# Nanobody substitutions against an antibiotic biosynthesis monooxygenase

The target is an antibiotic biosynthesis monooxygenase from Rhodospirillales.

Target sequence: MHPLWISAGIEVTDPAKLKSARIELDQLRHHTISEKGCLQFEIFQDNDTPGRFTLWECWTDQSALDAHFAAAHTQAYLAQDLTQVVYIEKLGKLKINEEAAL

Starting nanobody, numbered sequentially along the chain: QLQLVETGGGLVKPGGSLRLSCVVSGFTYYPYYMAWVRQAPGKELEWVSSINIFSGKTYYEDSVKGRFTISTDNAKNTLYLQMSSLKPEDTAVYYCARTMGRRSPDSYWGQGTQVTVSS

Here is the predicted structure of the unmutated complex.
Amino acid sequence: MHPLWISAGIEVTDPAKLKSARIELDQLRHHTISEKGCLQFEIFQDNDTPGRFTLWECWTDQSALDAHFAAAHTQAYLAQDLTQVVYIEKLGKLKINEEAAL
Amino acid sequence: QLQLVETGGGLVKPGGSLRLSCVVSGFTYYPYYMAWVRQAPGKELEWVSSINIFSGKTYYEDSVKGRFTISTDNAKNTLYLQMSSLKPEDTAVYYCARTMGRRSPDSYWGQGTQVTVSS
């Protein structure tokens, strides 16, 4: 009932690896959308800054997000050091009429 | 609860060496990087070095390249900074940090350890 929403900004660590980063990010997305507890996982490239990407994510709970970081495919991606995190925000939907809870 | 405890600071003459240690407890594998940062009196925090905990790849601020070495001992949950060829400009409080590239509060620092390089 209270999914965990994530907005994360990442950037390439080396401009020369941008093509590889795009390919490997798509593979990360492909494997991530199959994870139990992954409700949404999308990767957007910044139109003005090609080395910058935004991840828009939704997980059933913190446990699902923890499992994502423990997953072999995730750790293999992170070990390549193709991108680094600029920010991560853990979010809940804005509640105005009390239809959604944190 | 994440806890970071830095040790190993002290007074050393220019050209000397020190090894800083940071014992980490209470966190998962979330942080991809561990880092050392420093703050000289009246100055802003400055990044010194980072290490990717999955790959072991290291990064250094230009002013410390070739003089400082960051490393980890995952079995002991410990981050190290080996400092050599120390200069007076390296005088600062050194902090161990969890880094995610965040602009706000899930960056966490320890209490710091004082390094003083003086004749």
């Amino acid at each position: 009932m209270h999914p965990l929403w994530i907005s994360a900004g990442i950037e390439v660590t080396d401009p020369a690896k941008l093509k590889s980063a795009r390919i490997e990010l798509d593979q990360l997305r492909h494997h991530t959308i199959s994870e139990k507890g992954c409700l949404q996982f999308e990767i957007f490239q910044d139109n003005d800054t090609p080395g910058r990407f935004t991840l828009w994510e939704c997980w059933t709970d913190q446990s699902a997000l923890d499992a994502h970081f423990a997953a072999a495919h995730t750790q293999a991606y992170l070990a390549q050091d193709l991108t680094q995190v600029v920010y991560i925000e853990k979010l809940g939907k804005l509640k105005i009429n009390e239809e959604a809870a944190l | 609860q994440l806890q970071l405890v830095e040790t190993g600071g002290g007074l050393v003459k220019p050209g000397g060496s020190l090894r800083l240690s940071c014992v980490v407890s209470g966190f998962t594998y979330y942080p991809y990087y561990m880092a050392w940062v420093r703050q000289a009196p009246g100055k802003e925090l400055e990044w010194v070095s980072s290490i990717n905990i999955f790959s072991g790849k290291t990064y250094y601020e230009d002013s410390v390249k070739g003089r400082f070495t960051i490393s980890t001992d995952n079995a002991k949950n410990t981050l190290y900074l080996q400092m050599s060829s120390l200069k007076p400009e390296d005088t600062a409080v050194y902090y161990c940090a969890r880094t995610m590239g965040r602009r706000s509060p899930d960056s966490y620092w320890g209490q710091g350890t004082q390094v003083t390089v003086s004749s």

All structures and outcomes here are computed predictions, and none has been measured in an experiment.

## F54M

In the binder's CDR2, Phe54 rests on target helix residues Gln75, Leu78 and Ala79. What does methionine do there?

Prediction: The variant underperforms in silico and is not reliably placed on the target. A flexible, unbranched chain may cover this patch less well than a ring.

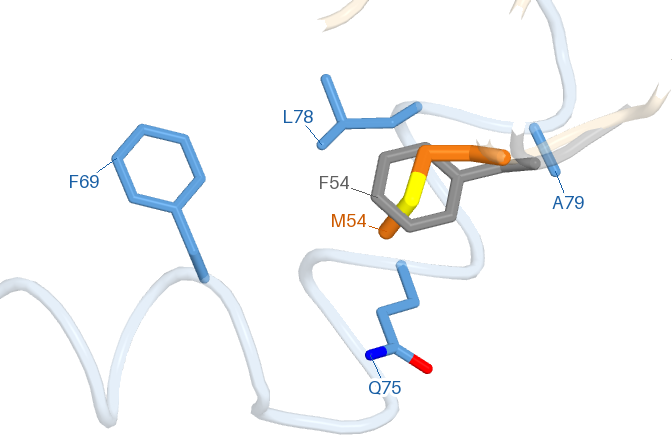
F54M beside target Gln75, Leu78 and Ala79, with the old side chain gray, the new one orange and target residues blue. In every panel, a dashed line is a polar contact in that particular model; a bond that most other predictions lack is treated as absent in the text.

## Y33A

The binder's CDR1 Tyr33 hydrogen-bonds to target Asp81 and contacts Gln84. How does alanine compare?

Prediction: The substitution is predicted to be deleterious, leaving the binding mode uncertain. Losing both the hydroxyl and the ring probably removes a useful anchor.

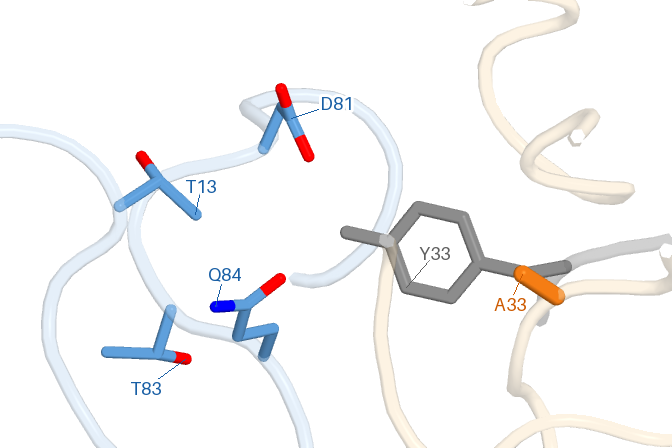
Y33A with target Asp81, Thr83 and Gln84.

## M100L

In the binder's CDR3, Met100 lies against target strand residue Ile88. What if it becomes leucine?

Prediction: The change is predicted to be neutral, so the starting design remains the incumbent. Leu100 contacts target Val85 and Tyr87 and pairs its backbone with Val85, apparently an even trade.

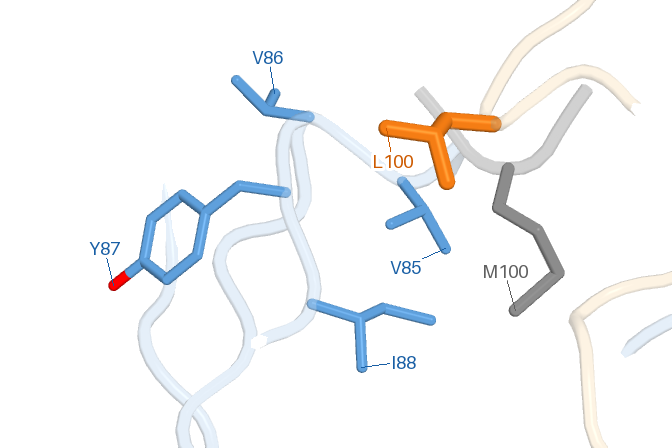
M100L with target Val85, Tyr87 and Ile88.

## Y30G/F54L

Binder Tyr30 hydrogen-bonds to target Gln62 and contacts Leu65 and Phe69, while binder Phe54 covers target Gln75, Leu78 and Ala79. What follows from shrinking both?

Prediction: This variant outperforms in silico and becomes the incumbent. Leu54 keeps the same helix contacts, and Gly30 only grazes target Phe69. Glycine may let CDR1 settle more comfortably, but neither substitution is tested alone.

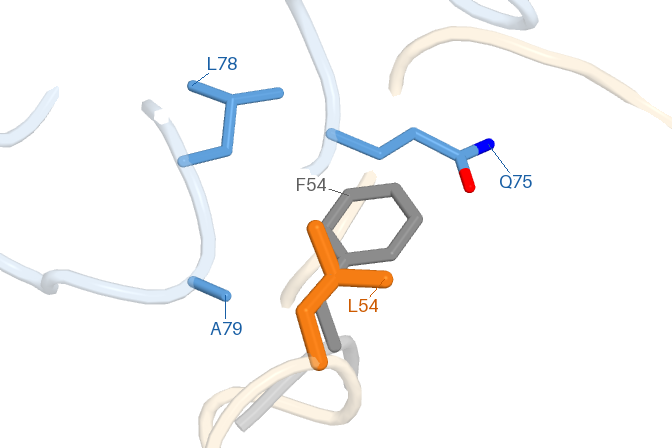
F54L with target Gln75, Leu78 and Ala79.

## Y59K/M100G

Binder Tyr59, in CDR2, hydrogen-bonds to target Asp81, and binder Met100 now touches target Val85 and Ile88. How do lysine and glycine fare?

Prediction: The pair is predicted to be neutral and is not kept. Lys59 forms a salt bridge with target Asp81 and Gly100 a backbone hydrogen bond with target Val85, while binder Asn52 loses its bond to Asp81. Gains and losses may cancel.

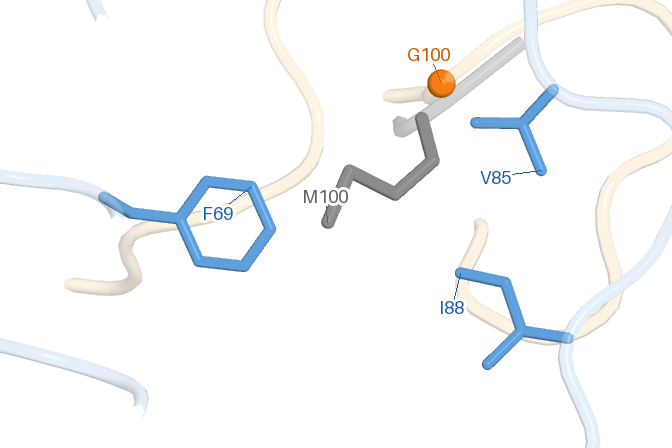
M100G with target Phe69, Val85 and Ile88.

## S55D/M100I

Binder Ser55, in CDR2, sits against target Ala79, and binder Met100 against target Val85 and Ile88. What happens with aspartate and isoleucine?

Prediction: The variant underperforms by a wide margin in silico, with no dependable docking. Aspartate may be repelled by target Asp81, or beta-branched isoleucine may fit the strand poorly. The two effects cannot be separated.

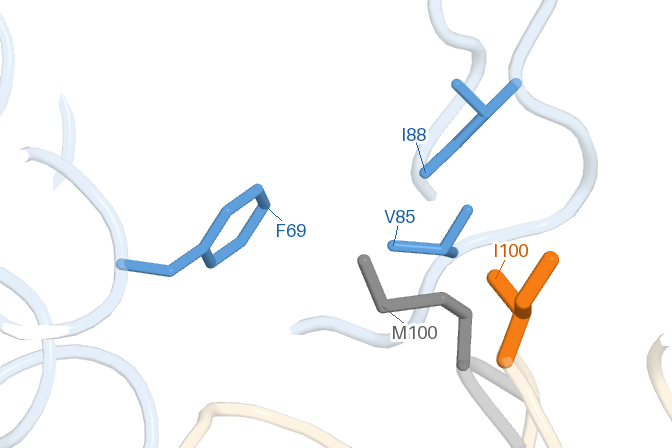
M100I laid onto the earlier design's pose, with target Phe69, Val85 and Ile88.

## G30W/Y32I

In the binder's CDR1, Gly30 skims target Phe69 and Tyr32 leans on target Leu78. What do tryptophan and isoleucine bring?

Prediction: Together they are predicted to be deleterious, and the complex is poorly defined. Tryptophan could crowd the loop, or isoleucine could lack the reach of the tyrosine ring.

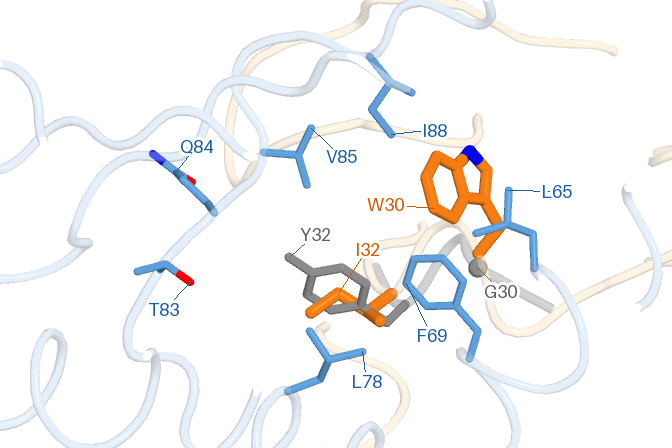
G30W/Y32I with target residues including Phe69, Leu78 and Ile88.

## Y29E/Y33G

Binder Tyr29, in CDR1, contacts target Asp66, Phe69 and Ala70, and binder Tyr33 hydrogen-bonds to target Asp81. What if they become glutamate and glycine?

Prediction: A large drop follows in silico, and no trustworthy pose emerges. Likely causes are the loss of both rings, the missing hydrogen bond and a negative charge near target Asp66.

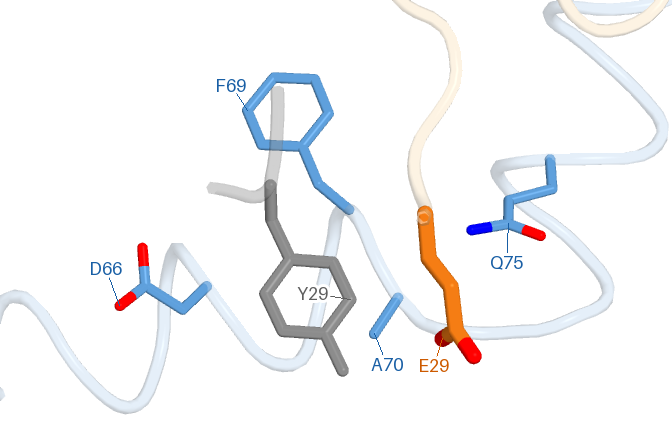
Y29E laid onto the earlier design's pose, with target Asp66, Phe69 and Ala70.

## Y29M/R102H

Binder Tyr29 lies on target Asp66, Phe69 and Ala70. In CDR3, binder Arg102 touches target Thr13 and makes a backbone hydrogen bond to Gln84. How do methionine and histidine compare?

Prediction: They underperform the incumbent in silico, and their contacts cannot be assigned. The aromatic face at 29, the long cationic side chain at 102, or both may be missed.

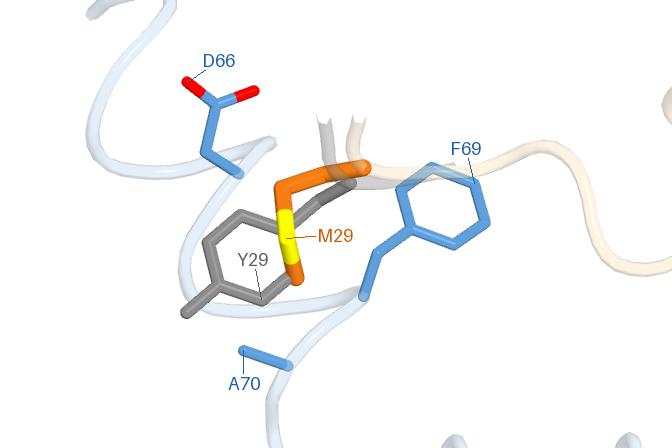
Y29M with target Asp66, Phe69 and Ala70.

## Y33V/S55G

Binder Tyr33 bonds to target Asp81, and binder Ser55 meets target Ala79. What is the effect of valine and glycine?

Prediction: The pair is predicted to be strongly deleterious, with no settled binding mode. Valine cannot replace the tyrosine's hydrogen bond, which fits the Y33A result, though Gly55 may add to the cost.

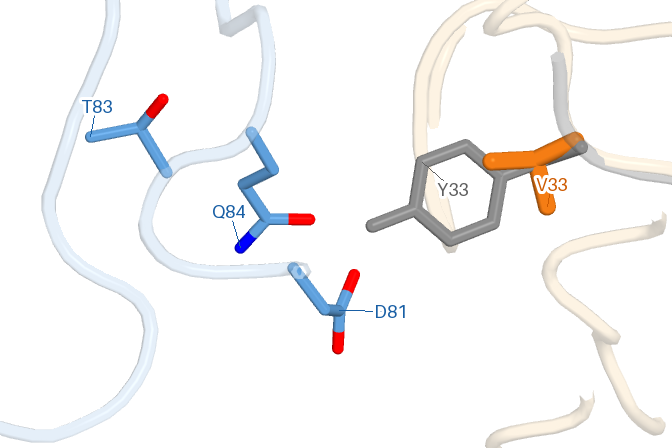
Y33V laid onto the earlier design's pose, with target Asp81, Thr83 and Gln84.

## G30L

Binder Gly30 makes only glancing contact with target Phe69. What does leucine do here?

Prediction: Leucine underperforms in silico, leaving the binder's placement uncertain. This single substitution suggests that the loop gains more from glycine's small size or backbone freedom than from added hydrophobic surface.

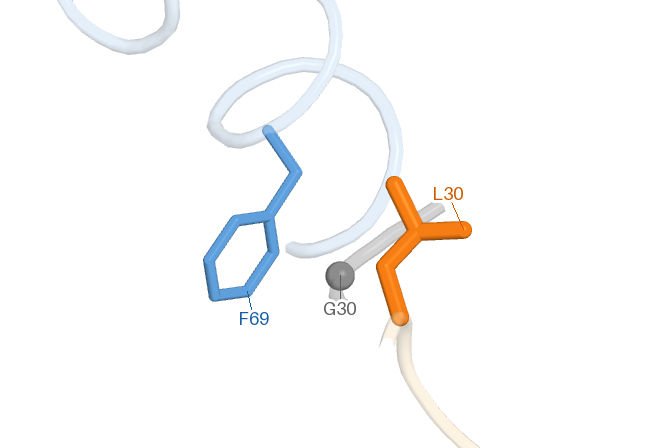
G30L with target Phe69.

## L54Y/M100L

Binder Leu54 covers target Gln75, Leu78 and Ala79, while binder Met100 meets target Val85 and Ile88. How do tyrosine and leucine fare?

Prediction: The variant far outperforms the incumbent in silico and replaces it. Both positions keep their partners. Binder Pro31 gains contacts with target Phe69, Val85 and Ile88, while binder Tyr29 leaves target Asp66 and binder Tyr32 leaves target Leu78.

Tyrosine's broad ring may suit the helix surface. M100L alone is neutral in the starting design, which hints at Tyr54 as the cause, but the background differs and the two may cooperate.

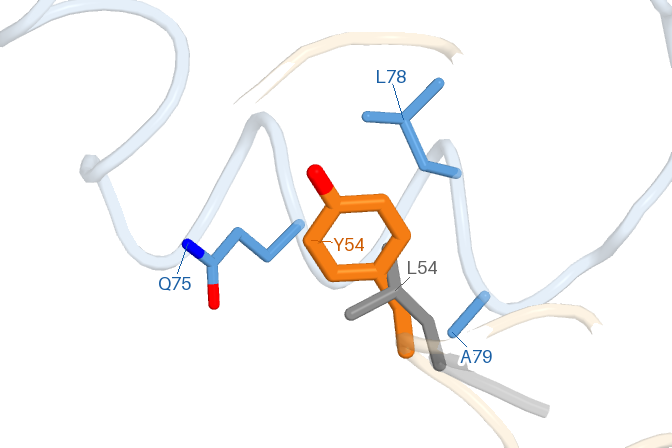
L54Y with target Gln75, Leu78 and Ala79.

## G30Y/G101L

Binder Gly30 brushes target Phe69 and Leu78, and binder Gly101, in CDR3, brushes target Gln84 and Val85. What if both gain large side chains?

Prediction: This is predicted to be strongly deleterious, and the complex is unresolved. The result agrees with the other bulky substitutions at 30, although Leu101 could also obstruct the approach to the target strand.

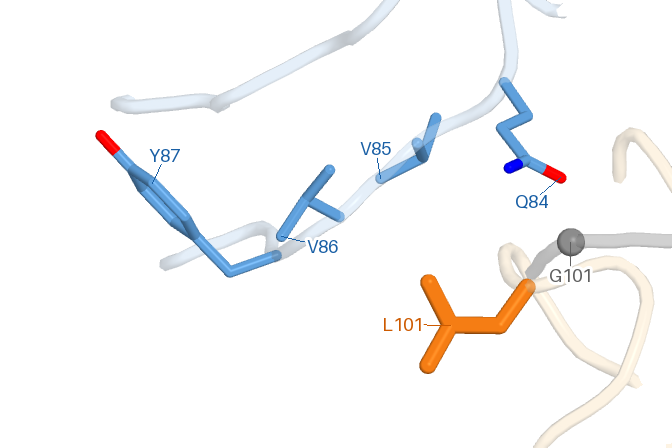
G101L with target Gln84, Val85, Val86 and Tyr87.

## Y32M/R102K

Binder Tyr32 now contacts target Ile88. Binder Arg102 hydrogen-bonds to target Thr13, forms a salt bridge with Asp81 and makes a backbone bond to Gln84. How do methionine and lysine compare?

Prediction: The variant underperforms heavily in silico. Met32 shifts to target Leu78 and Asp81, and Lys102 keeps only the backbone bond. Positive charge alone may not replace arginine's forked guanidinium group, but the lost ring at 32 could matter too.

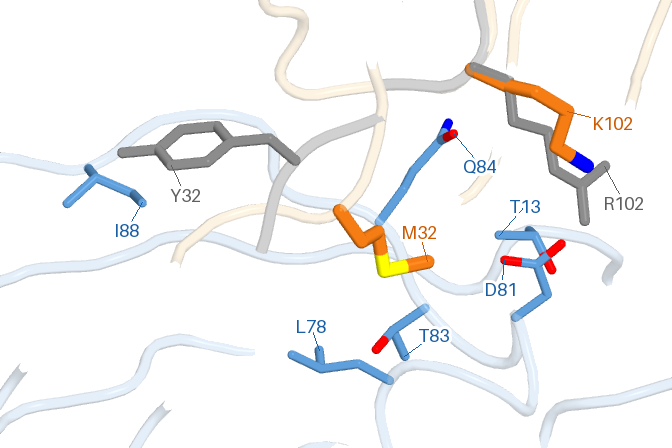
Y32M/R102K with target Thr13, Leu78, Asp81, Gln84 and Ile88.

## S107G

Binder Ser107, in CDR3, has no consistent contact with the target. What happens when it becomes glycine?

Prediction: The substitution is predicted to be beneficial and is carried forward. Gly107 has no stable target partner either. Binder Leu100 gains a backbone bond with target Val85 and leaves Ile88, and binder Arg102 redirects its hydrogen bond to the backbone of target Thr13. The effect seems indirect, perhaps through a change in loop shape.

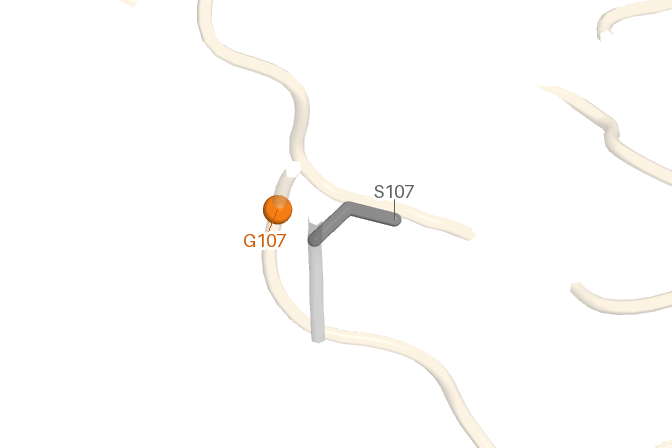
S107G, with no target residue close enough to be drawn.

## P31D/K57N

Binder Pro31 nestles among target Phe69, Val85 and Ile88, while binder Lys57, in CDR2, sits near the like-charged target Lys17. What do aspartate and asparagine do?

Prediction: They greatly underperform in silico, without a reliable pose. Placing a carboxylate in a hydrophobic patch plausibly outweighs any relief of repulsion between the lysines.

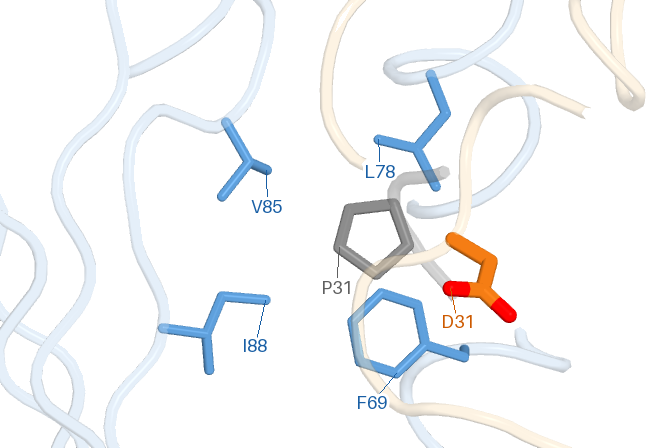
P31D with target Phe69, Leu78, Val85 and Ile88.

## P31L/L100M

Binder Pro31 contacts target Phe69, Val85 and Ile88, and binder Leu100 touches target Val85 and pairs with its backbone. What if they become leucine and methionine?

Prediction: The pair is predicted to be strongly deleterious. Met100 keeps its hold on target Val85 and adds Val86, but Leu31 retains only Val85. Binder Tyr32 also moves from target Ile88 to Leu78 and Thr83. Proline's compact ring may matter more than hydrophobicity alone, though it is not tested separately.

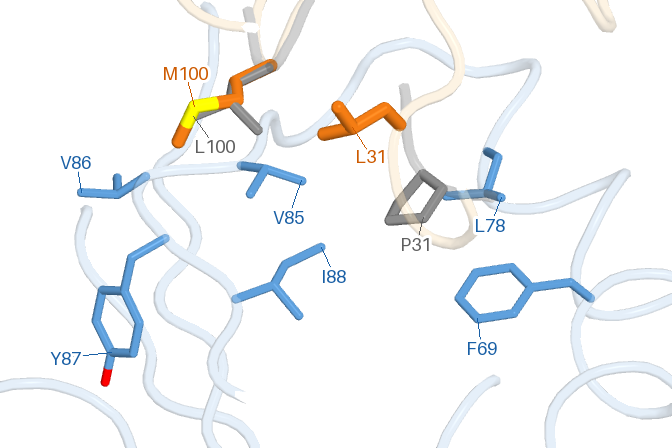
P31L/L100M with target Phe69, Val85, Val86 and Ile88.

## N52K

In CDR2, binder Asn52 hydrogen-bonds to target Asp81 and to the backbone of target Leu78. How does lysine fare?

Prediction: It underperforms sharply in silico. Lys52 touches both residues but makes neither hydrogen bond and no salt bridge, and binder Leu100 loses its backbone bond to target Val85. The short amide probably supplies a geometry that lysine cannot.

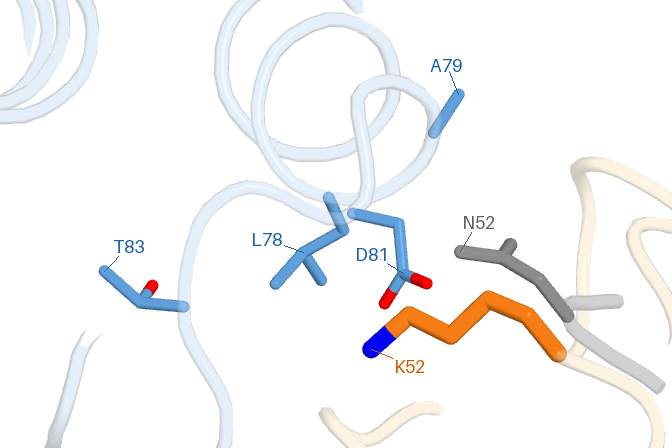
N52K with target Leu78, Ala79, Asp81 and Thr83.

## Y30G/F54Y/M100L/S107G

The best design overall carries these four substitutions. It far outperforms the starting nanobody in silico, and its interface is predicted with confidence.

Final sequence: QLQLVETGGGLVKPGGSLRLSCVVSGFTYGPYYMAWVRQAPGKELEWVSSINIYSGKTYYEDSVKGRFTISTDNAKNTLYLQMSSLKPEDTAVYYCARTLGRRSPDGYWGQGTQVTVSS

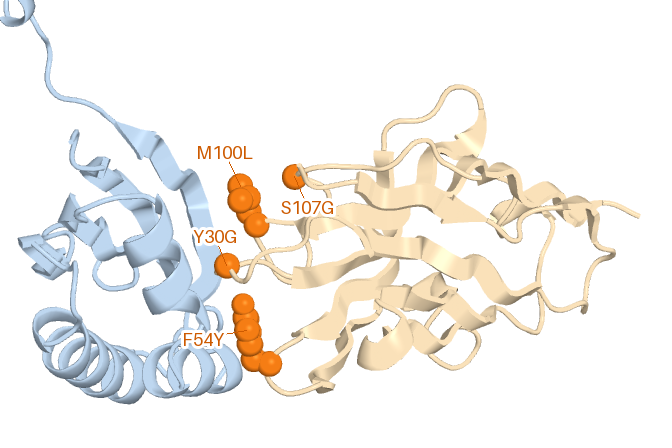
The final complex, with the target pale blue, the binder pale orange and side chains that differ from the start as orange spheres.

## What does this target want from a binder?

The predictions favor well-placed polar partners around target Asp81: binder Tyr33, Asn52, Tyr59 and Arg102. Single substitutions support Tyr33 and Asn52 most directly, while the evidence for Arg102 comes from pairs. Position 59 tolerates lysine in one paired variant.

On the target's nonpolar surfaces, they favor binder Tyr54 over Gln75, Leu78 and Ala79, and a compact binder Pro31 among Phe69, Val85 and Ile88. Paired variants also support keeping binder Tyr29 and Tyr32 aromatic. Binder Leu100 pairs with the target strand through its backbone, and the side chain there appears more negotiable. Glycine is favored at binder positions 30 and 107, probably for loop shape.

The predictions argue against bulk at binder position 30, methionine at 54, a shortened side chain at 33 and lysine at 52. Less certainly, because these come in pairs, they discourage acidic residues at 29, 31 and 55, leucine at 31 or 101, isoleucine at 100, and lysine or histidine in place of Arg102.